# Shaping a nanobody against a PIN domain nuclease

A protein surface that mixes hydrocarbon with charge poses a chemical problem: a binder gains by covering nonpolar side chains, but pays for any polar group that it strips of water and leaves unpaired. The target here, the PIN domain nuclease of a Bacteroidota toxin-antitoxin system, presents such a surface across its helices and loops. All structures and binding effects described below are computed estimates and would need confirmation by experiment.

Target sequence: MNLLLDTHIIIWFITNDDKLSKKIKDLIEDSKNKCFVSIASYWELSIKYTLGRLNLNSTIEEIFSIIEKSGFDILPITLNHIIQLSKLEHSHNDPFDRLMISQSIIEKLYMVSNDNYFPAYKIQLINK

Starting nanobody: EVQLVESGGGLVQAGGSLRLSCVASGIPVEKLALAWYRQPPGNERDWVATIVNRRTKYADSVKGRFTVSRDNAKNTLYLQMNSLEPEDTATYYCWDYLRQIWGQGTLVTVSS

Predicted starting complex, target first:
């Protein structure tokens, strides 16, 4: 499977946080699966870091380094992703989530997230 | 307090093999995000390999020759180094990403 990891899933994985279920951890660790991280997640992390809302002792550069060195591929934003945003049937407050949802639709990726809003979208969702 | 102690360095001939150890204390090794770095004489530290949970990544210069593994019972991370070249001569360090802790290093010398 080709997976798109949301920002919380990424942080829980690199910190070995118990909030990450064994099911999702095993999927991410399975070498048959390719894992993507949206460039939008890096942007979201930068914002949280600047606001003091990212509860890690590491610098932003070290956080980005561990994500890259975990073997996740960066998924860039394309015009088609942006066009898809305008076609989403639902609206919620998080522009980063909406962009990642659009990317998962266009790129035909499995979205990995525990977010309560994601089940409302017509996407391939892995949660819990 | 978390501590990392490297060992297993030494002199080896080109083409040979060596296994380095990084013994962790203060936290189970399977809960760490760890890397191997190396510092060639007179140079800066270079990244070698990373292990996060069960995902591994290697620098291009060592891919296919070096392998990371863990022994949770011994609380130890290993670096298996095969097909060693003189360019692999360096002091090798274990690094904890989240706590920003270095080990003290172990010297590897590869003779031609």
């Amino acid at each position: 499977m080709n997976l798109l990891l949301d920002t919380h899933i990424i942080i829980w994985f690199i910190t070995n946080d118990d909030k990450l279920s064994k099911k999702i951890k095993d999927l991410i660790e399975d070498s048959k699966n390719k894992c993507f991280v949206s460039i939008a997640s890096y942007w979201e992390l930068s914002i949280k870091y600047t606001l003091g809302r990212l509860n890690l002792n590491s610098t932003i550069e070290e956080i980005f380094s561990i994500i890259e060195k975990s073997g996740f591929d960066i998924l860039p934003i394309t015009l088609n992703h942006i066009i898809q945003l305008s076609k989403l049937e639902h609206s919620h407050n998080d522009p980063f989530d909406r962009l990642m949802i659009s990317q998962s639709i266009i790129e035909k990726l499995y979205m990995v997230s525990n977010d309560n809003y994601f089940p409302a979208y017509k996407i391939q969702l892995i949660n819990k | 307090e978390v501590q990392l102690v490297e060992s297993g360095g030494g002199l080896v001939q080109a083409g040979g093999s060596l296994r380095l150890s990084c013994v962790a204390s203060g936290i189970p090794v399977e809960k760490l995000a760890l890397a191997w770095y190396r510092q060639p004489p007179g140079n800066e530290r270079d990244w070698v390999a990373t292990i996060v949970n069960r995902r591994t990544k290697y620098a291009d210069s060592v891919k296919g020759r070096f392998t990371v593994s863990r022994d949770n019972a011994k609380n130890t991370l290993y670096l298996q180094m095969n097909s060693l070249e003189p360019e692999d001569t360096a002091t090798y360090y274990c690094w904890d990403y989240l706590r920003q802790i270095w080990g003290q290093g172990t010297l590897v010398t590869v003779s031609s």

Numbering is sequential along each chain and follows no antibody scheme. Each candidate carries one or more replacements in the nanobody and is compared with the template, the best design so far.

## CDR2 and its surroundings

The first candidate is V52I. The binder's Val52, in CDR2, rests against Phe13 and Ile66 of the target. The replacement is predicted to weaken binding. Isoleucine keeps Ile66 and reaches Ile14 and Ser70 but leaves Phe13, while the binder's Ala33 and Arg55 lose their packing on the target's Ile66 and Ile28, respectively. The extra carbon probably disturbs an already close fit, and Val52 stays.

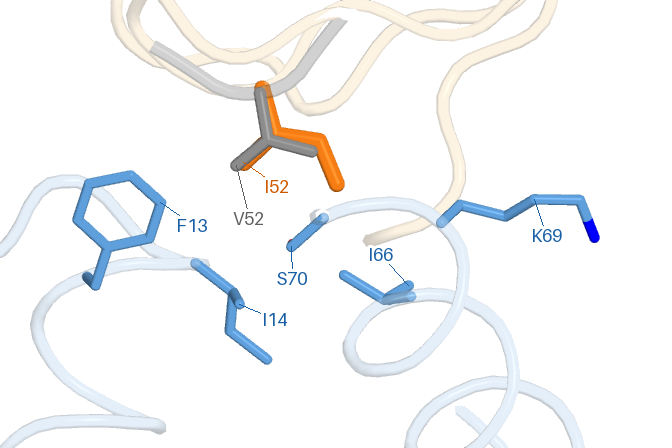
V52I near the target's Phe13, Ile14, Ile66 and Ser70, with the old side chain gray, the new one orange and target residues blue. In every panel, a dashed line is a polar contact in that particular model; the text counts only contacts that most of the models share.

Further along the loop, R55L replaces an arginine that lies against the target's Phe13, Ile28 and Phe72 and hydrogen-bonds to the backbone of Ile28, Ser70 and Gly71. After R55L, the binder is predicted to bind tighter. Leucine gives up those bonds and packs on Phe13, Glu29, Ser70 and Phe72; elsewhere, the binder's Gln100 shifts its packing from the target's Glu62 to Ser58. A compact hydrocarbon plausibly suits the phenylalanine rings better than a charged group that is costly to dehydrate. This candidate becomes the template.

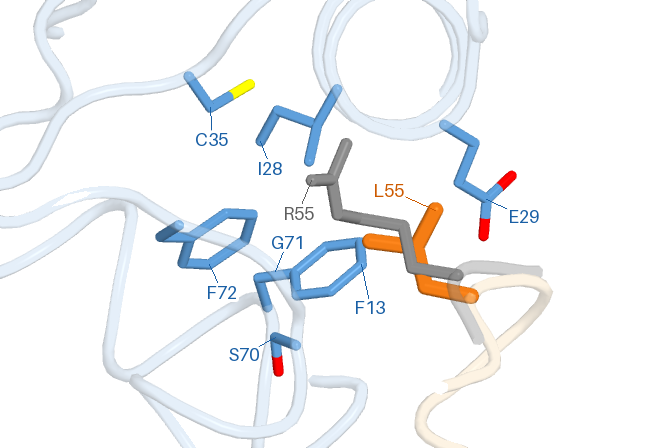
R55L among the target's Phe13, Ile28, Glu29, Ser70 and Phe72.

T50R/R54K/Y97T spans two loops. In CDR2, Thr50 touches the target's Lys69, and Arg54 meets Glu29 through packing and a backbone hydrogen bond. In CDR3, Tyr97 lies on the target's Ile66 and bonds through its own backbone to Ser58. In silico, this variant's affinity falls far below the template's. No reliable bound arrangement emerges, so new contacts cannot be described. Placing arginine beside Lys69 or removing the tyrosine ring could each be costly, but their effects cannot be separated, and the set is discarded.

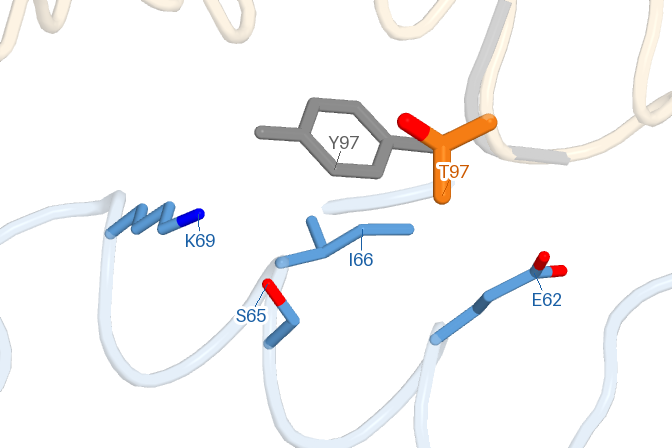
Y97T, one of this candidate's replacements, beside the target's Glu62, Ser65, Ile66 and Lys69.

## The flanking loops, CDR1 and CDR3

E30S shortens a CDR1 glutamate whose backbone hydrogen-bonds to the target's Asn16. In silico, it should not appreciably alter affinity. Serine makes the same bond, as expected of a main-chain contact, and the template keeps Glu30.

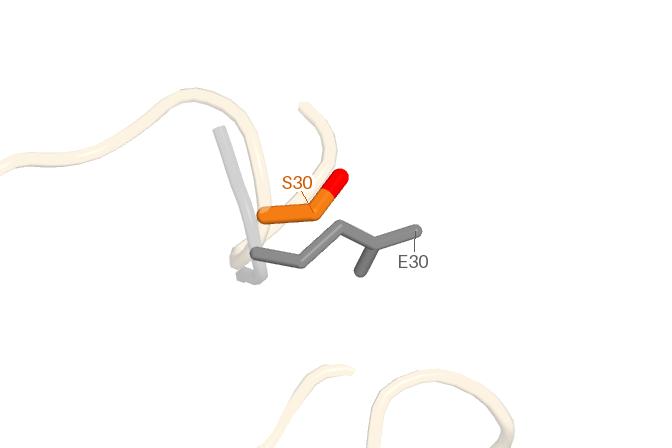
E30S, with no target residue close enough to be drawn.

Y97E puts a carboxylate in place of the CDR3 ring that covers the target's Ile66, at the position whose backbone bonds to Ser58. It is expected to render the binder far less potent at binding the target. Glutamate still touches Ile66 and forms a salt bridge with Lys69, but the Ser58 bond disappears. Around it, the binder's Tyr37 gains a hydrogen bond to Lys69, Gln100 moves from Ser58 to Glu62, and Trp95 loses its packing on Glu62. The new polar contacts apparently cannot repay the loss of the ring and backbone bond, and a negative charge near the target's Glu62 may add to the cost. Tyr97 is retained.

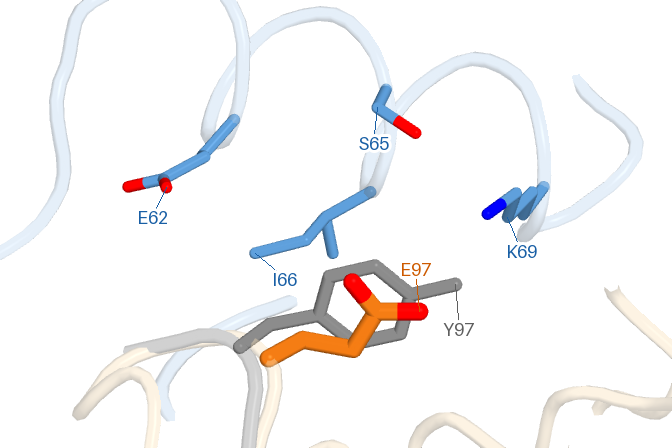
Y97E with the target's Glu62, Ser65, Ile66 and Lys69.

Also in CDR3, Q100M replaces the glutamine that now lies against the target's Ser58. The prediction is a better binder. Methionine keeps that contact and extends to Thr59. Similar in length to glutamine but without its amide, it can probably cover this loop without needing hydrogen-bond partners. Met100 enters the template.

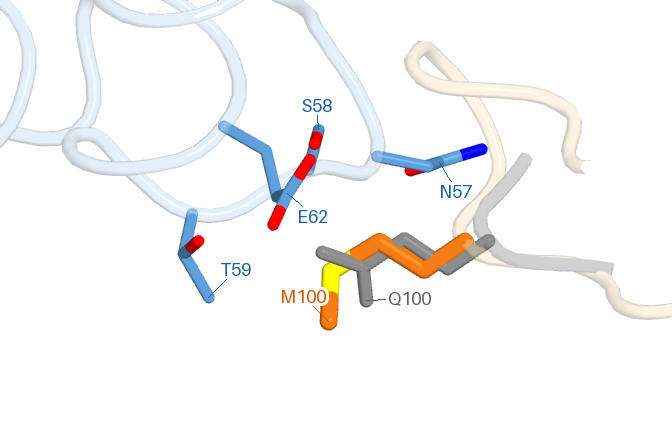
Q100M beside the target's Asn57, Ser58, Thr59 and Glu62.

E30S is next applied to this updated template, in which the backbone of Glu30 still bonds to the target's Asn16. It leaves predicted binding essentially as it is. The bond again survives, suggesting that the side chain contributes little, and the template is unchanged.

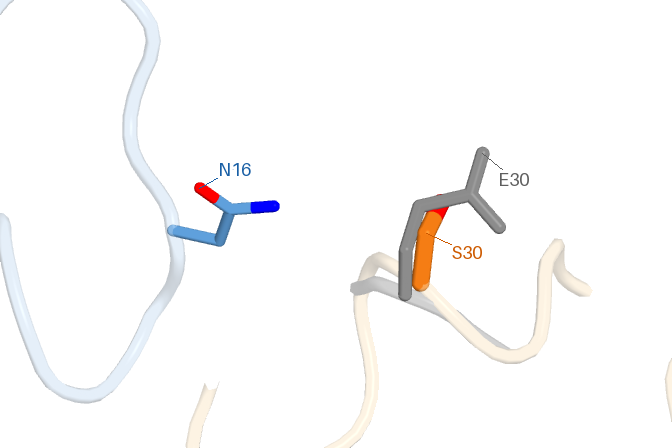
E30S next to the target's Asn16.

E30S/L32M/L34N alters the residue that bonds to the target's Asn16 together with two CDR1 leucines that make no persistent contact with the target. With these replacements, the binder is expected to bind more tightly. Ser30 preserves the backbone bond, and neither Met32 nor Asn34 settles against the target. The differences appear in CDR3, where Leu98 gains the target's Ile66, Met100 gains packing on Glu62, and Trp95 loses a hydrogen bond to Glu62. Since E30S alone makes little difference, the gain presumably involves position 32, position 34 or the combination, perhaps through a change in how the loops sit. All three replacements are carried forward.

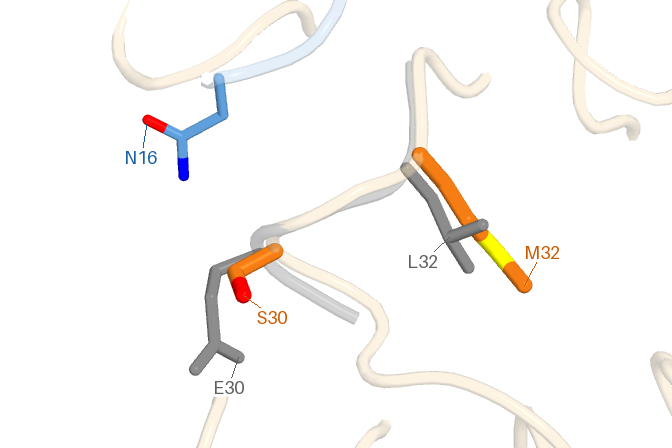
E30S and L32M near the target's Asn16.

## The Phe13 and Phe72 patch and the loop around Ser58

L55F introduces an aromatic ring where the binder's leucine packs on the target's Phe13, Glu29, Ser70 and Phe72. Computed affinity declines sharply relative to the template. Phenylalanine keeps most of these neighbours, exchanging Glu29 for Ile28, so the contacts alone do not explain so large a loss. A broad, rigid ring may fit less comfortably than a branched aliphatic chain. Leu55 remains.

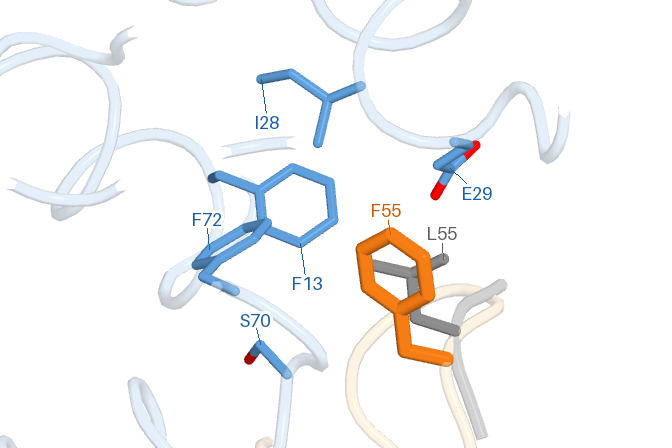
L55F among the target's Phe13, Ile28, Glu29, Ser70 and Phe72.

R99Y changes a CDR3 arginine that only grazes the target's Asn57. In silico, affinity should stay about the same. Tyrosine does pack on Asn57, but this contact at the polar edge of the site seems to add little, and the template keeps Arg99.

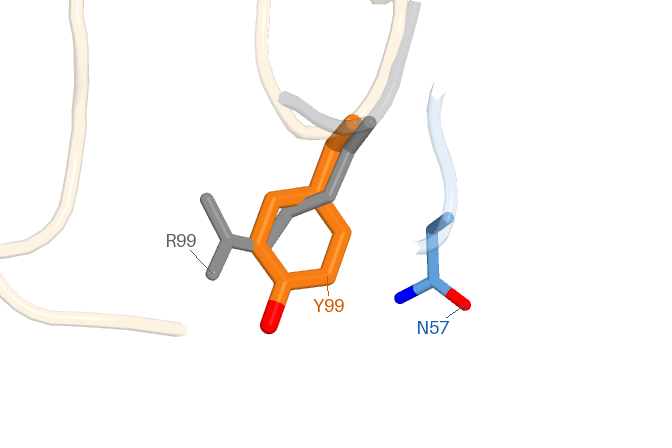
R99Y beside the target's Asn57.

Its neighbour Leu98 spans the target's Thr15 and Ile66, and L98V shortens it by one carbon. This is predicted to leave the binder much less able to bind. Valine retains Thr15 and makes a backbone hydrogen bond to Ser58, but no longer reaches Ile66. The leucine's reach across nonpolar surface appears to be worth more than the added bond, and the replacement is rejected.

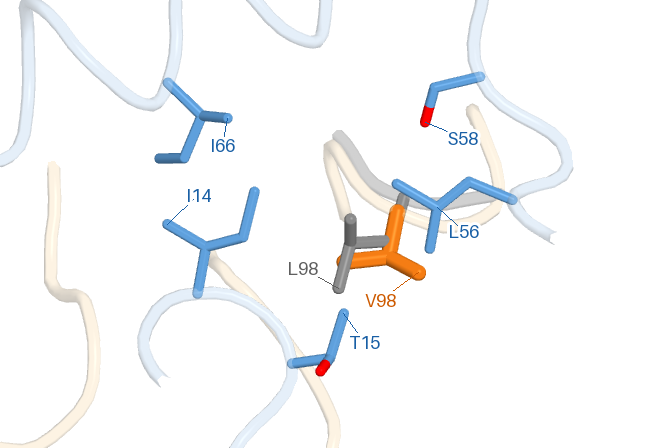
L98V with the target's Ile14, Thr15, Leu56, Ser58 and Ile66.

R54P/L55Y/R99K combines changes to the arginine on the target's Glu29, the leucine against Phe13 and Phe72, and the arginine that brushes Asn57. The result is predicted to be a far worse binder. The complex cannot be modelled with confidence, which leaves the new contacts unknown. Tyrosine at position 55 is suspect in view of L55F, and proline could distort the backbone that bonds to Glu29, but no single replacement can be blamed. None is kept.

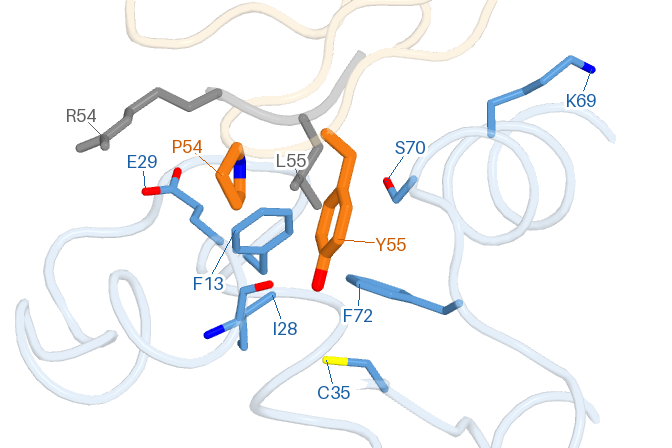
L55Y and R54P, with the variant laid onto the earlier design's pose, near the target's Phe13, Ile28, Glu29, Ser70 and Phe72.

## Contacts with Ile66 and Glu29

L98N exchanges the leucine on the target's Thr15 and Ile66 for a polar residue of similar size. It greatly weakens predicted binding. Asparagine loses both contacts and makes only fleeting ones with Asn57 and Ser58, while the binder's Trp95 comes away from Glu62. Size alone is apparently insufficient, since an amide is a poor partner for the hydrocarbon of Ile66. Leu98 is retained.

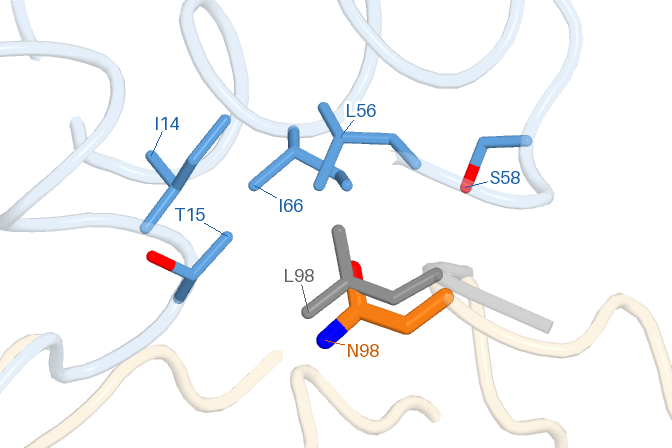
L98N near the target's Ile14, Thr15, Ser58 and Ile66.

R54K, now on its own, replaces the CDR2 arginine that packs on the target's Glu29 and bonds to it through the backbone. After R54K, the binder is expected to bind much as before. Lysine preserves both interactions and offers a similarly long, positive side chain. This makes it an unlikely cause of the outcome for T50R/R54K/Y97T, although the template has since changed. Arg54 stays.

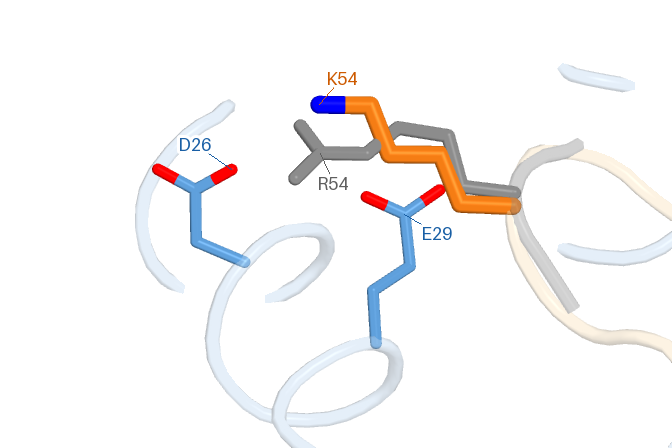
R54K beside the target's Asp26 and Glu29.

L98T places a short, hydroxyl-bearing side chain where leucine bridges the target's Thr15 and Ile66. The variant's modelled affinity drops far below that of the template. Threonine merely brushes Ile14, Asn57 and Ser58, and a hydrogen bond gained between the binder's Asn53 and the target's Lys25 does not compensate. Valine, asparagine and threonine all lose Ile66, which points to that contact as a shared cause. The leucine is kept.

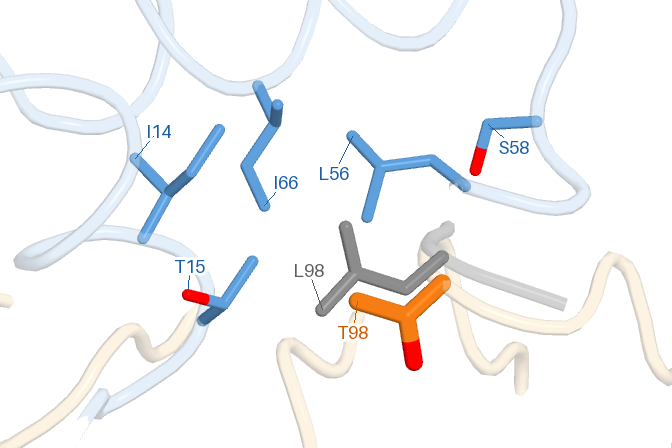
L98T near the target's Ile14, Thr15, Ser58 and Ile66.

R54Y substitutes a neutral ring for the arginine lying on the target's Glu29. In silico, it should lower affinity. Tyrosine keeps both the packing and the backbone bond, so the contacts offer no explanation. Because lysine is tolerated, the likely loss is a positive charge near the target's acidic Glu29 and Asp26, or the flexibility of a long chain. The template retains arginine.

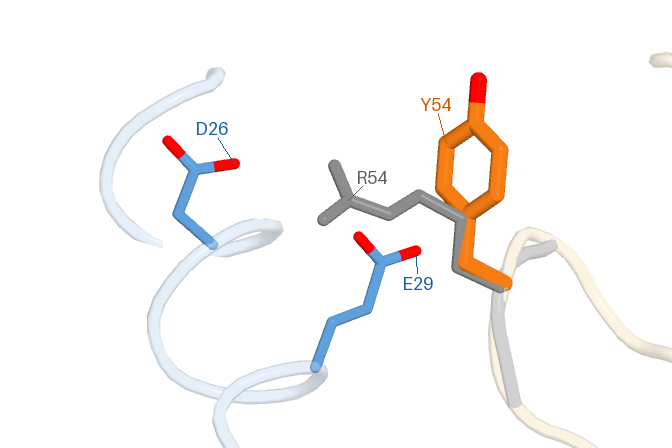
R54Y beside the target's Asp26 and Glu29.

Y97H puts a smaller ring at the CDR3 position that packs on the target's Ile66 and makes a backbone bond to Ser58. It is predicted to leave the binder about equally potent at binding. Histidine keeps both interactions and adds packing and a hydrogen bond with Glu62, to which the binder's Trp95 also bonds. Set against Y97E, this suggests that a ring and the Ser58 bond matter more than additional polar contacts. Tyr97 remains.

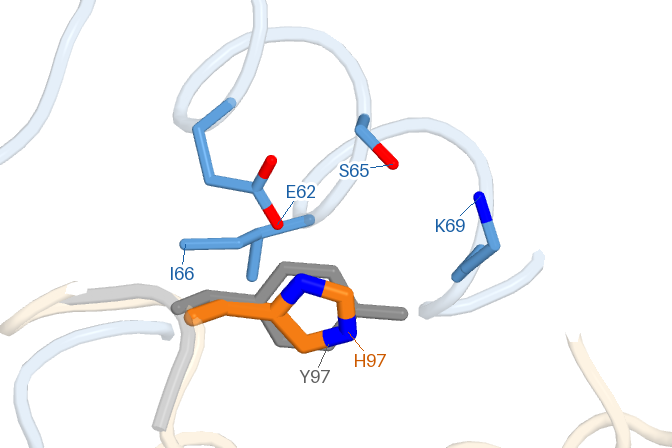
Y97H with the target's Glu62, Ser65, Ile66 and Lys69.

## The resulting interface

The best design overall carries E30S/L32M/L34N/R55L/Q100M. It is predicted to bind far better than the starting nanobody, and its interface is modelled with confidence.

Final nanobody: EVQLVESGGGLVQAGGSLRLSCVASGIPVSKMANAWYRQPPGNERDWVATIVNRLTKYADSVKGRFTVSRDNAKNTLYLQMNSLEPEDTATYYCWDYLRMIWGQGTLVTVSS

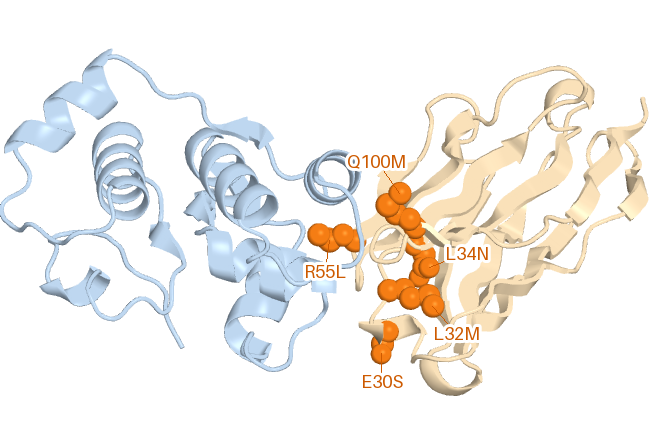
The whole final complex, with the target pale blue, the binder pale orange and the side chains that differ from the start shown as orange spheres.

The predictions favor closely fitted nonpolar side chains over the target's Phe13, Phe72 and Ile66. In the binder, this means valine at 52, leucine at 55, leucine at 98 to span Thr15 and Ile66, and a tyrosine or histidine ring at 97 with its backbone bond to Ser58. Methionine is preferred to glutamine at 100, along the target's Ser58, Thr59 and Glu62. At the margins, arginine or lysine suits position 54 beside Glu29, while positions 30 and 99 tolerate the single replacements tried. Ser30, Met32 and Asn34 are supported only as a set.

The same predictions argue against added bulk at 52, an aromatic ring at 54 or 55, glutamate at 97, and shorter or polar residues at 98. On this surface, they favor preserving the nonpolar fit over trading it for a new hydrogen bond or salt bridge.